Client: A phenylalanine on a target helix meets the binder's N-terminal end, its first helix and one of its strands. What are we looking at?

The target sequence: METLFSDQFNDITYNKENGIHYHILKPTTAQMTEAEFKQMLLNWKQLMFSCNPQWILVDSLNFHFPISPTLQTWVVQNITMPVLAIGSVIKYFFVLPEEFISQLSISQFTDEANNVSQEGKIKYFSSKEAAEIWLKSND

The starting binder: SLEVFAEAIEEQIKVVEKENSKAVLVSAPEKDKDGKVYSFFLFDVADSTEELIKKLEKILEIVKEKQ

This is the structural model for those sequences.
Amino acid sequence: METLFSDQFNDITYNKENGIHYHILKPTTAQMTEAEFKQMLLNWKQLMFSCNPQWILVDSLNFHFPISPTLQTWVVQNITMPVLAIGSVIKYFFVLPEEFISQLSISQFTDEANNVSQEGKIKYFSSKEAAEIWLKSND
Amino acid sequence: SLEVFAEAIEEQIKVVEKENSKAVLVSAPEKDKDGKVYSFFLFDVADSTEELIKKLEKILEIVKEKQ
């Protein structure tokens, strides 16, 4: 496990053995300002552009900064869509609370949408360990 | 709670429709039964605004059934 960046708000790491780039958000994000939030995500984006990532994992289970609707649009346009568009990216793993994972797994809608445009690039898991297991079984 | 997340989804559907968006991030601060605050991201994309809204409406229905 190589640490690419670490501060009070987030850890950005790479595991050479499984090829996953981890973005782990921390409970201290409850104390963030909007400016700090934008800086954190811009720094993460820059790192992803520099390393040609294949598998990206975002673990936001301990993320406590409330993102306003306007800021949510900013994140989509300036962070997540540009990173998803990096040519090397195969999968983008999101860690969500367990109750949302079971609901999302039941939805046939997600499979149809993935077949149309993004080719199943987005996957949801209840833990980073679950994503690691999935990758090992489907690599 | 799921109620707060359902409200966040409803708000983002309006934004997606108004802006004719093909990608969305939904996030809401959640308090669990012990009063702890946490947030998470739901990010999704579709080929058209209509498809994205359909995805969000299906997630919203599931969340409302669990309330």

Consultant: That is Phe100 of a STAS/SEC14 domain-containing protein from Microscilla. The 67-residue minibinder lays its second strand across the largely hydrophobic surface beside it. Every structure here, and every gain, loss or tie, is a computational estimate rather than a measurement.

Client: The first design puts isoleucine in place of the binder's Ser39, which touches target Phe63 and shares a backbone hydrogen bond with it. Any binding penalty?

Consultant: None; a bonus is predicted. The hydrogen bond goes, but Ile39 lies against target Phe63, His64 and Phe65, and its larger nonpolar side chain probably covers this aromatic loop better. This becomes the template, the best design so far, on which further mutations are made.

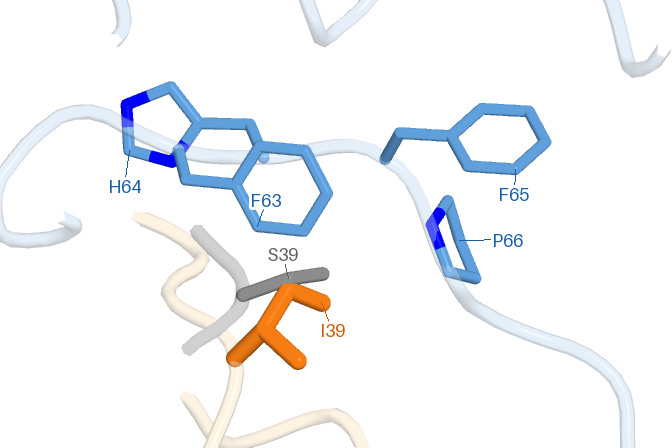
Isoleucine (orange) in place of Ser39 (gray), with target Phe63, His64, Phe65 and Pro66 (blue). The close-ups each come from a single predicted structure, whose polar contacts are dashed; the description keeps to bonds found in a majority of the models.

Client: Next come alanine in place of Asp44, on the second strand, and tryptophan in place of Glu51, on the second helix. Neither original has a steady target contact. Improvement or regression?

Consultant: A predicted regression. Ala44 grazes target Tyr124, Trp51 finds no partner, and binder Gln12 loses its hold on target Pro69 and Gln72. This pairing cannot tell us which mutation is responsible.

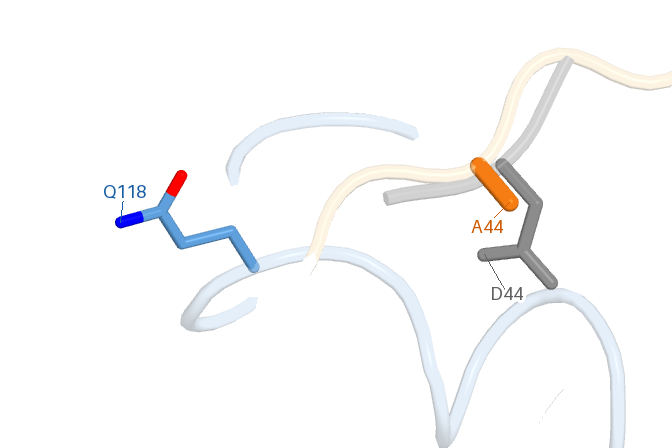
Alanine in place of Asp44, with target Gln118.

Client: Should tryptophan in place of that noncontacting Glu51, by itself, be considered a gain-of-binding mutation?

Consultant: No, predicted binding falls sharply, and the binder can no longer be placed reliably. Trading a charged helix residue for a bulky ring may disturb the binder itself, though no contact shows this.

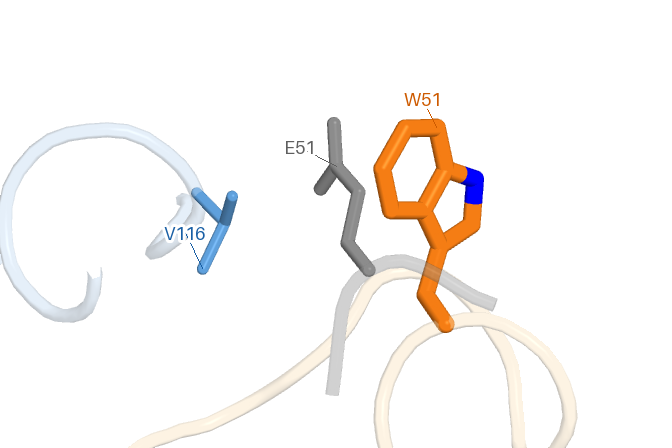
Tryptophan in place of Glu51, with target Val116.

Client: Is the binder improved by asparagine in place of Glu19 and glutamate in place of Val45? Glu19 brushes target Thr73 and Gln77, while Val45 rests on target Met81.

Consultant: It appears so in the predictions, and both enter the template. Asn19, on the first helix, has no steady contact, and Glu45, on the second strand, only skims Met81. These thinner contacts don't explain the gain.

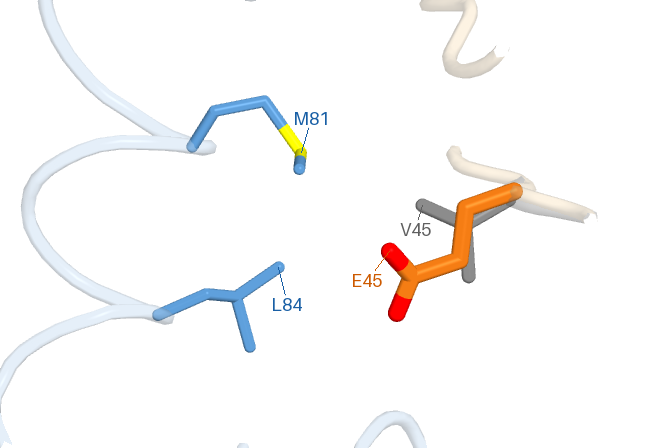
Glutamate in place of Val45, with target Met81 and Leu84.

Client: Take leucine in place of both Ala23, which touches target Met81, and Phe41, which sits among target Ser60, Phe63, Ile67 and Leu96. Affinity-enhancing, affinity-reducing or neutral?

Consultant: Strongly affinity-reducing, as modelled, with no dependable bound arrangement. Leu23 might crowd the first strand's contact, or Leu41 might fit its hollow poorly.

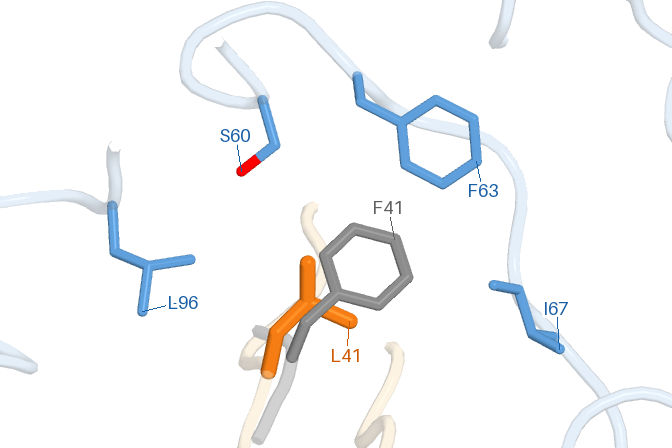
Leucine in place of Phe41, overlaid on the earlier pose, with target Ser60, Phe63, Ile67 and Leu96.

Client: What's the binding outcome of glutamate in place of Val37 with tryptophan in place of Glu51? Val37's backbone hydrogen-bonds to target His64, and Glu51 has no partner.

Consultant: A large predicted reduction. Trp51 does reach target Val116 and Ser117, but Glu37 hardly meets His64, and binder Phe41 leaves target Ile67. The new contacts apparently fail to offset the losses.

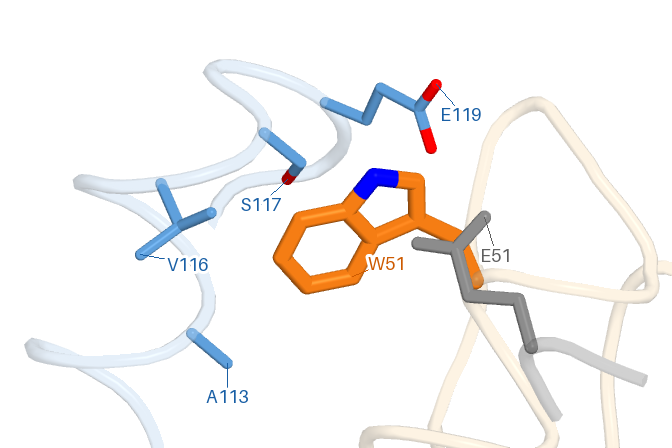
Tryptophan in place of Glu51, with target Ala113, Val116, Ser117 and Glu119.

Client: Any penalty from lysine in place of Pro29, now without a steady contact on the first strand, plus isoleucine in place of Phe41, in its hollow by target Phe63 and Leu96?

Consultant: Yes, a heavy one is predicted. Lys29 engages nothing. Ile41 keeps target Phe63 and Ile67 and adds Phe94, but gives up Ser60 and Leu96, while binder Ile39 slips off Phe63. Altered strand packing could be the cost, as could losing proline's rigidity.

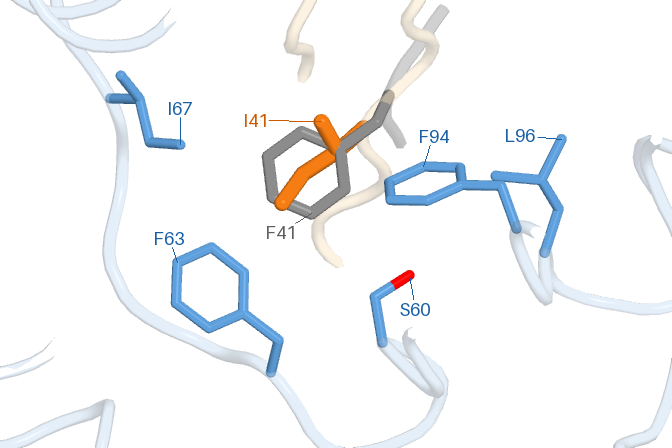
Isoleucine in place of Phe41, with target Ser60, Phe63, Ile67, Phe94 and Leu96.

Client: On the current template, Glu51 still makes no lasting contact. Is tryptophan in its place, alone, an improvement or a regression?

Consultant: A severe computed regression, again without a trustworthy pose. This mutation is therefore unfavorable by itself on two templates.

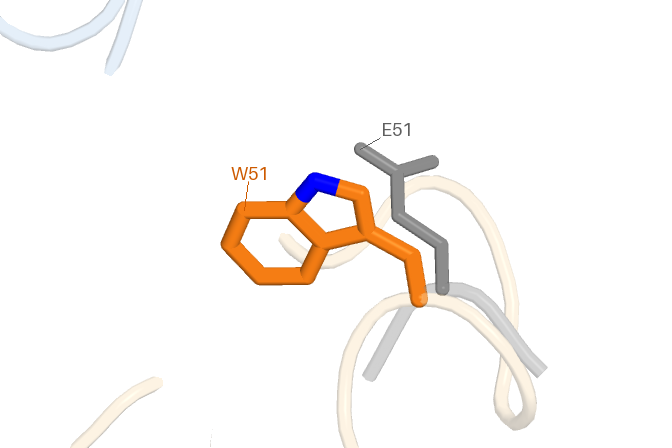
Tryptophan in place of Glu51, overlaid on the earlier pose, with no target residue near enough to draw.

Client: Now tryptophan in place of Glu51 comes with leucine in place of Phe41, the ring against target Ser60, Phe63, Ile67 and Leu96. Does that count as a gain of binding?

Consultant: No, it is expected to lose a great deal, and its placement is uncertain. Trp51 alone can do that, so we learn little about Leu41.

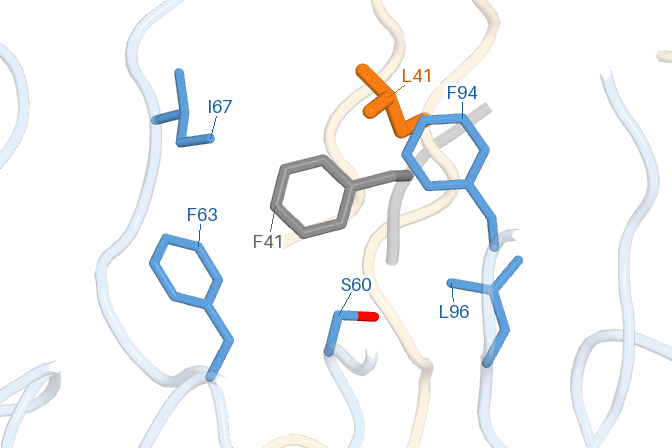
Leucine in place of Phe41, overlaid on the earlier pose, with target Ser60, Phe63, Ile67, Phe94 and Leu96.

Client: Is the binder improved by alanine in place of Phe40, which leans on target Phe100, and valine back in place of Glu45, which skims target Met81?

Consultant: It appears so, by a wide predicted margin, and both are carried forward. Ala40 still touches Phe100, and Val45 now nestles among target Leu84, Gln118, Glu119 and Ile122. Binder Leu2 regains Phe100, and the backbone of binder Lys33 bonds to target Glu99, although binder Phe41 leaves target Phe63 and Ile67. Removing a bulky ring may let the strand settle differently, but neither mutation can take sole credit.

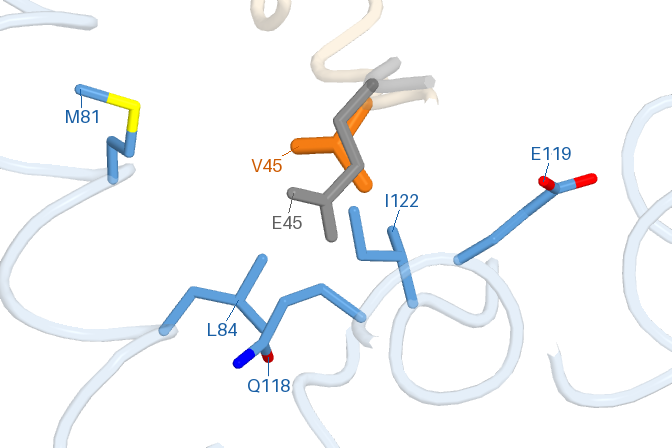
Valine in place of Glu45, with target Met81, Leu84, Gln118, Glu119 and Ile122.

Client: Classify glutamate in place of Lys18, a first-helix residue with no steady partner, plus isoleucine in place of Phe41, which now contacts target Ser60, Phe94 and Leu96.

Consultant: Neutral for predicted affinity, so the template stays. Ile41 touches target Phe63 instead, and binder Leu25 picks up target Val75. In this setting, the ring seems replaceable.

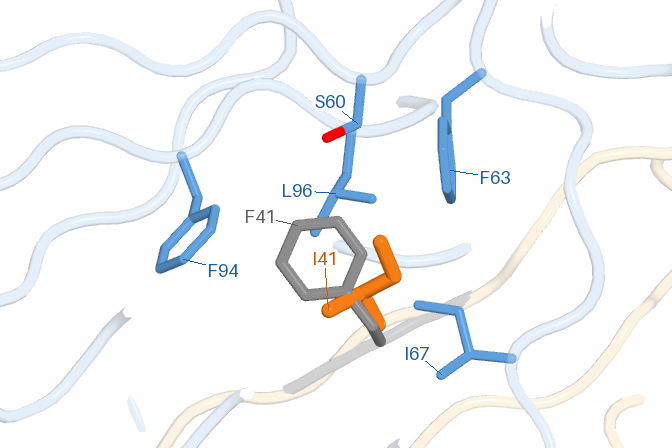
Isoleucine in place of Phe41, with target Ser60, Phe63, Ile67, Phe94 and Leu96.

Client: What comes of leucine in place of Tyr38 and tyrosine in place of Phe43? Tyr38 covers target Pro97 and Phe100. Phe43 sits among target Val76, Thr80, Met81, Leu84, Tyr92, Phe94 and Ile122, its backbone bonded to Tyr124.

Consultant: A steep drop in modelled binding. Tyr43 keeps the backbone bond but loses Val76, Met81, Leu84 and Tyr92, and Leu38 loses Pro97. A hydroxyl probably suits that greasy pocket poorly, though either mutation may contribute.

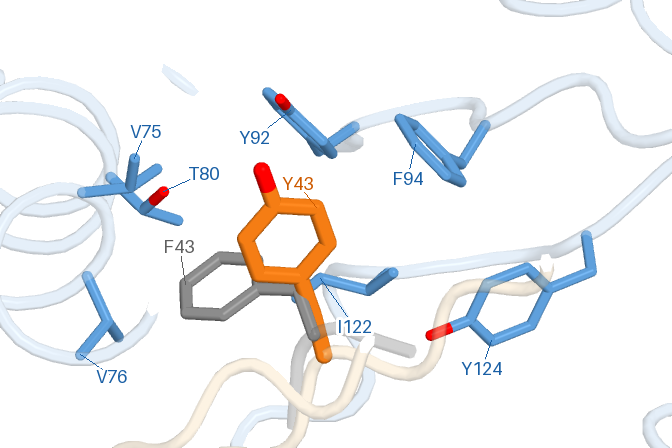
Tyrosine in place of Phe43, with target Val76, Thr80, Tyr92, Phe94, Ile122 and Tyr124.

Client: Any binding penalty from phenylalanine in place of Asp47, a loop residue hydrogen-bonded to target Ser117?

Consultant: Yes, a large computed one. Phe47 merely brushes target Val116, and the binder shifts, losing contacts with target Tyr92, Phe100 and Tyr124. The aspartate's bond, which a phenyl ring cannot replace, likely helps position the binder.

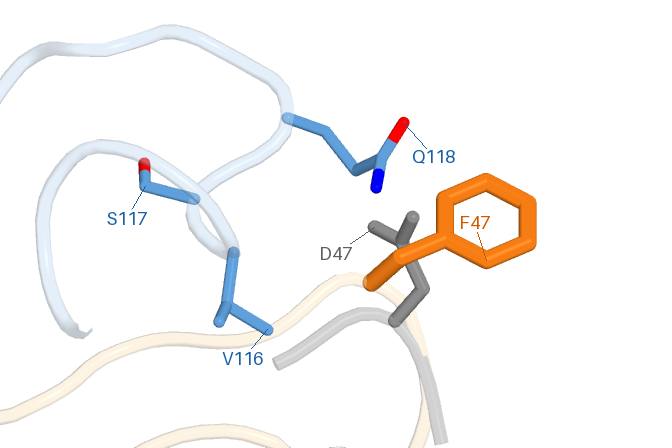
Phenylalanine in place of Asp47, with target Val116, Ser117 and Gln118.

Client: Binder Gln12, on the first helix, lightly touches target Pro69, Gln72 and Thr73. Is tyrosine in its place a step forward or back?

Consultant: A long step back in predicted binding. Tyr12 lies against Pro69 and Gln72 and hydrogen-bonds to both, but binder Glu11 comes off Pro69, and binder Ser27 loses its packing on target Ile67 and Gln72. The ring may gain its contacts at its neighbors' expense.

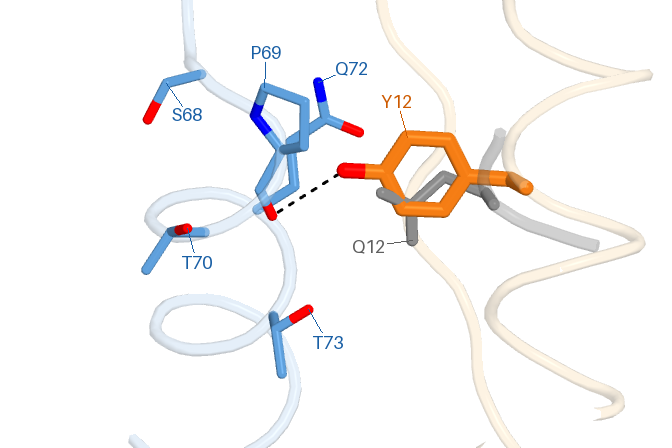
Tyrosine in place of Gln12, with target Ser68, Pro69, Thr70, Gln72 and Thr73.

Client: Is there a gain from leucine in place of Val45 with glutamine in place of Lys66? Val45 occupies the patch around target Leu84 and Ile122. Lys66, on the second helix, touches target Gln103 and bonds to its backbone and that of Ser102.

Consultant: No, predicted binding is about level, and the template stands. Leu45 moves to target Met81, and Gln66 only grazes Gln103. The old contacts may be dispensable, or offset by new packing on target Gln72 and Val75.

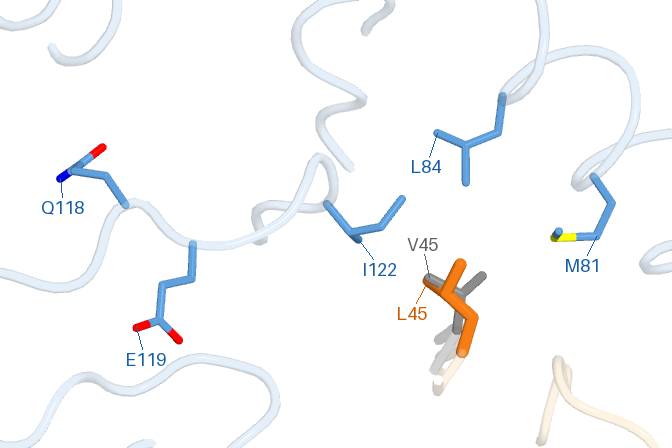
Leucine in place of Val45, with target Met81, Leu84, Gln118, Glu119 and Ile122.

Client: Is the binder improved by glutamate in place of Asp32, a first-strand residue just reaching target Glu99?

Consultant: It appears not; computed binding worsens greatly. Glu32 has no steady partner, binder Lys33 loses its bond to Glu99, and binder Leu2 and Tyr38 leave target Phe100 and Pro97, respectively. Despite new contacts at target His64, the extra methylene may unsettle the adjoining binder loop.

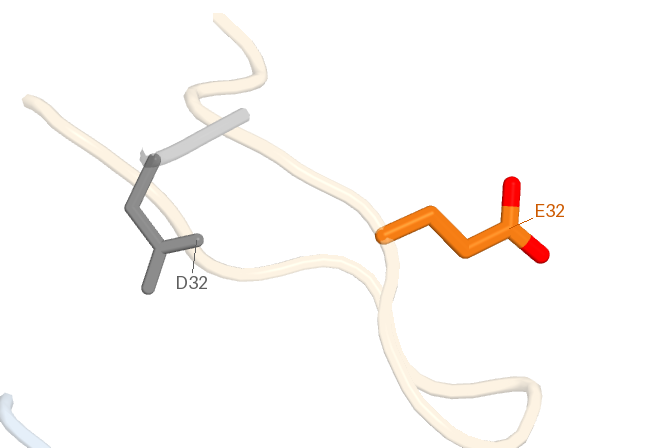
Glutamate in place of Asp32, with the old binder overlaid on the new pose and no target residue near enough to draw.

Client: How would you classify leucine in place of Lys58, which grazes target Phe109 from the second helix?

Consultant: Neutral in the predictions, and it isn't kept. Leu58 makes no lasting contact, so its added hydrophobic surface presumably goes unused.

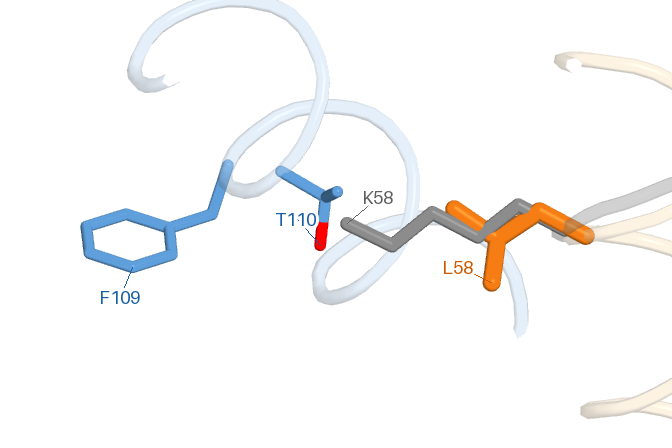
Leucine in place of Lys58, with target Phe109 and Thr110.

Client: What's the outcome of tyrosine in place of Ser27? This first-strand serine fits against target Ile67 and Gln72, with a backbone bond to the latter.

Consultant: A large reduction in expected binding. Tyr27 keeps those contacts, adds target Pro66 and bonds to the backbone of target Phe65. However, binder Ile39 loses target Phe63 and His64, and binder Lys33 loses target Glu99, suggesting that the ring displaces the neighboring strand.

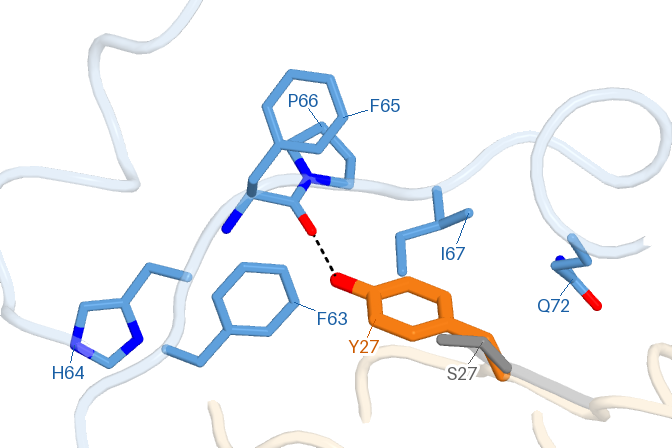
Tyrosine in place of Ser27, with target Phe63, His64, Phe65, Pro66, Ile67 and Gln72.

Client: Which design comes out best overall?

Consultant: The one with asparagine in place of Glu19, isoleucine in place of Ser39 and alanine in place of Phe40, with Val45 restored. It is predicted to bind far better than the start, through a confidently modelled interface.

Its sequence: SLEVFAEAIEEQIKVVEKNNSKAVLVSAPEKDKDGKVYIAFLFDVADSTEELIKKLEKILEIVKEKQ

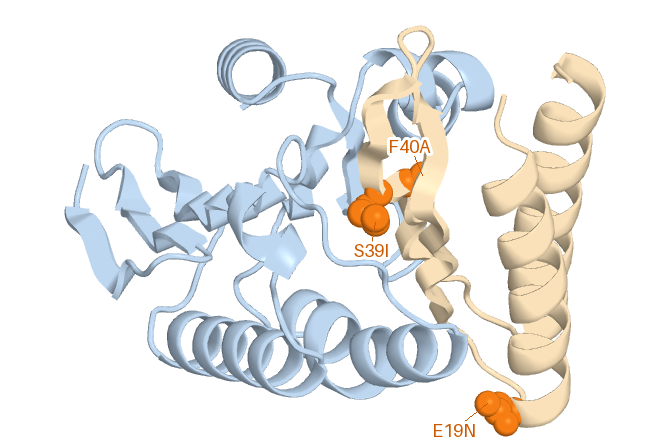
The final complex, with the target pale blue, the binder pale orange and side chains that differ from the start as orange spheres.

Client: So what does this target want from a binder?

Consultant: The predictions favor a nonpolar second strand with well-matched side chains: isoleucine at 39 against the target's Phe63 loop, and phenylalanine at 43 in the pocket lined by target Val76, Leu84 and Phe94. Alanine at 40, beside target Phe100, is favored together with valine at 45. Position 41 does well with phenylalanine, though isoleucine is tolerated in one pairing. Of these preferences, only Ile39 rests on a single mutation.

Around that strand, they favor keeping the binder's polar Gln12, Ser27, Asp32, Asp47 and Glu51. Avoid large aromatics at 12, 27, 47 and 51, even where they add contacts, and avoid lengthening Asp32 to glutamate.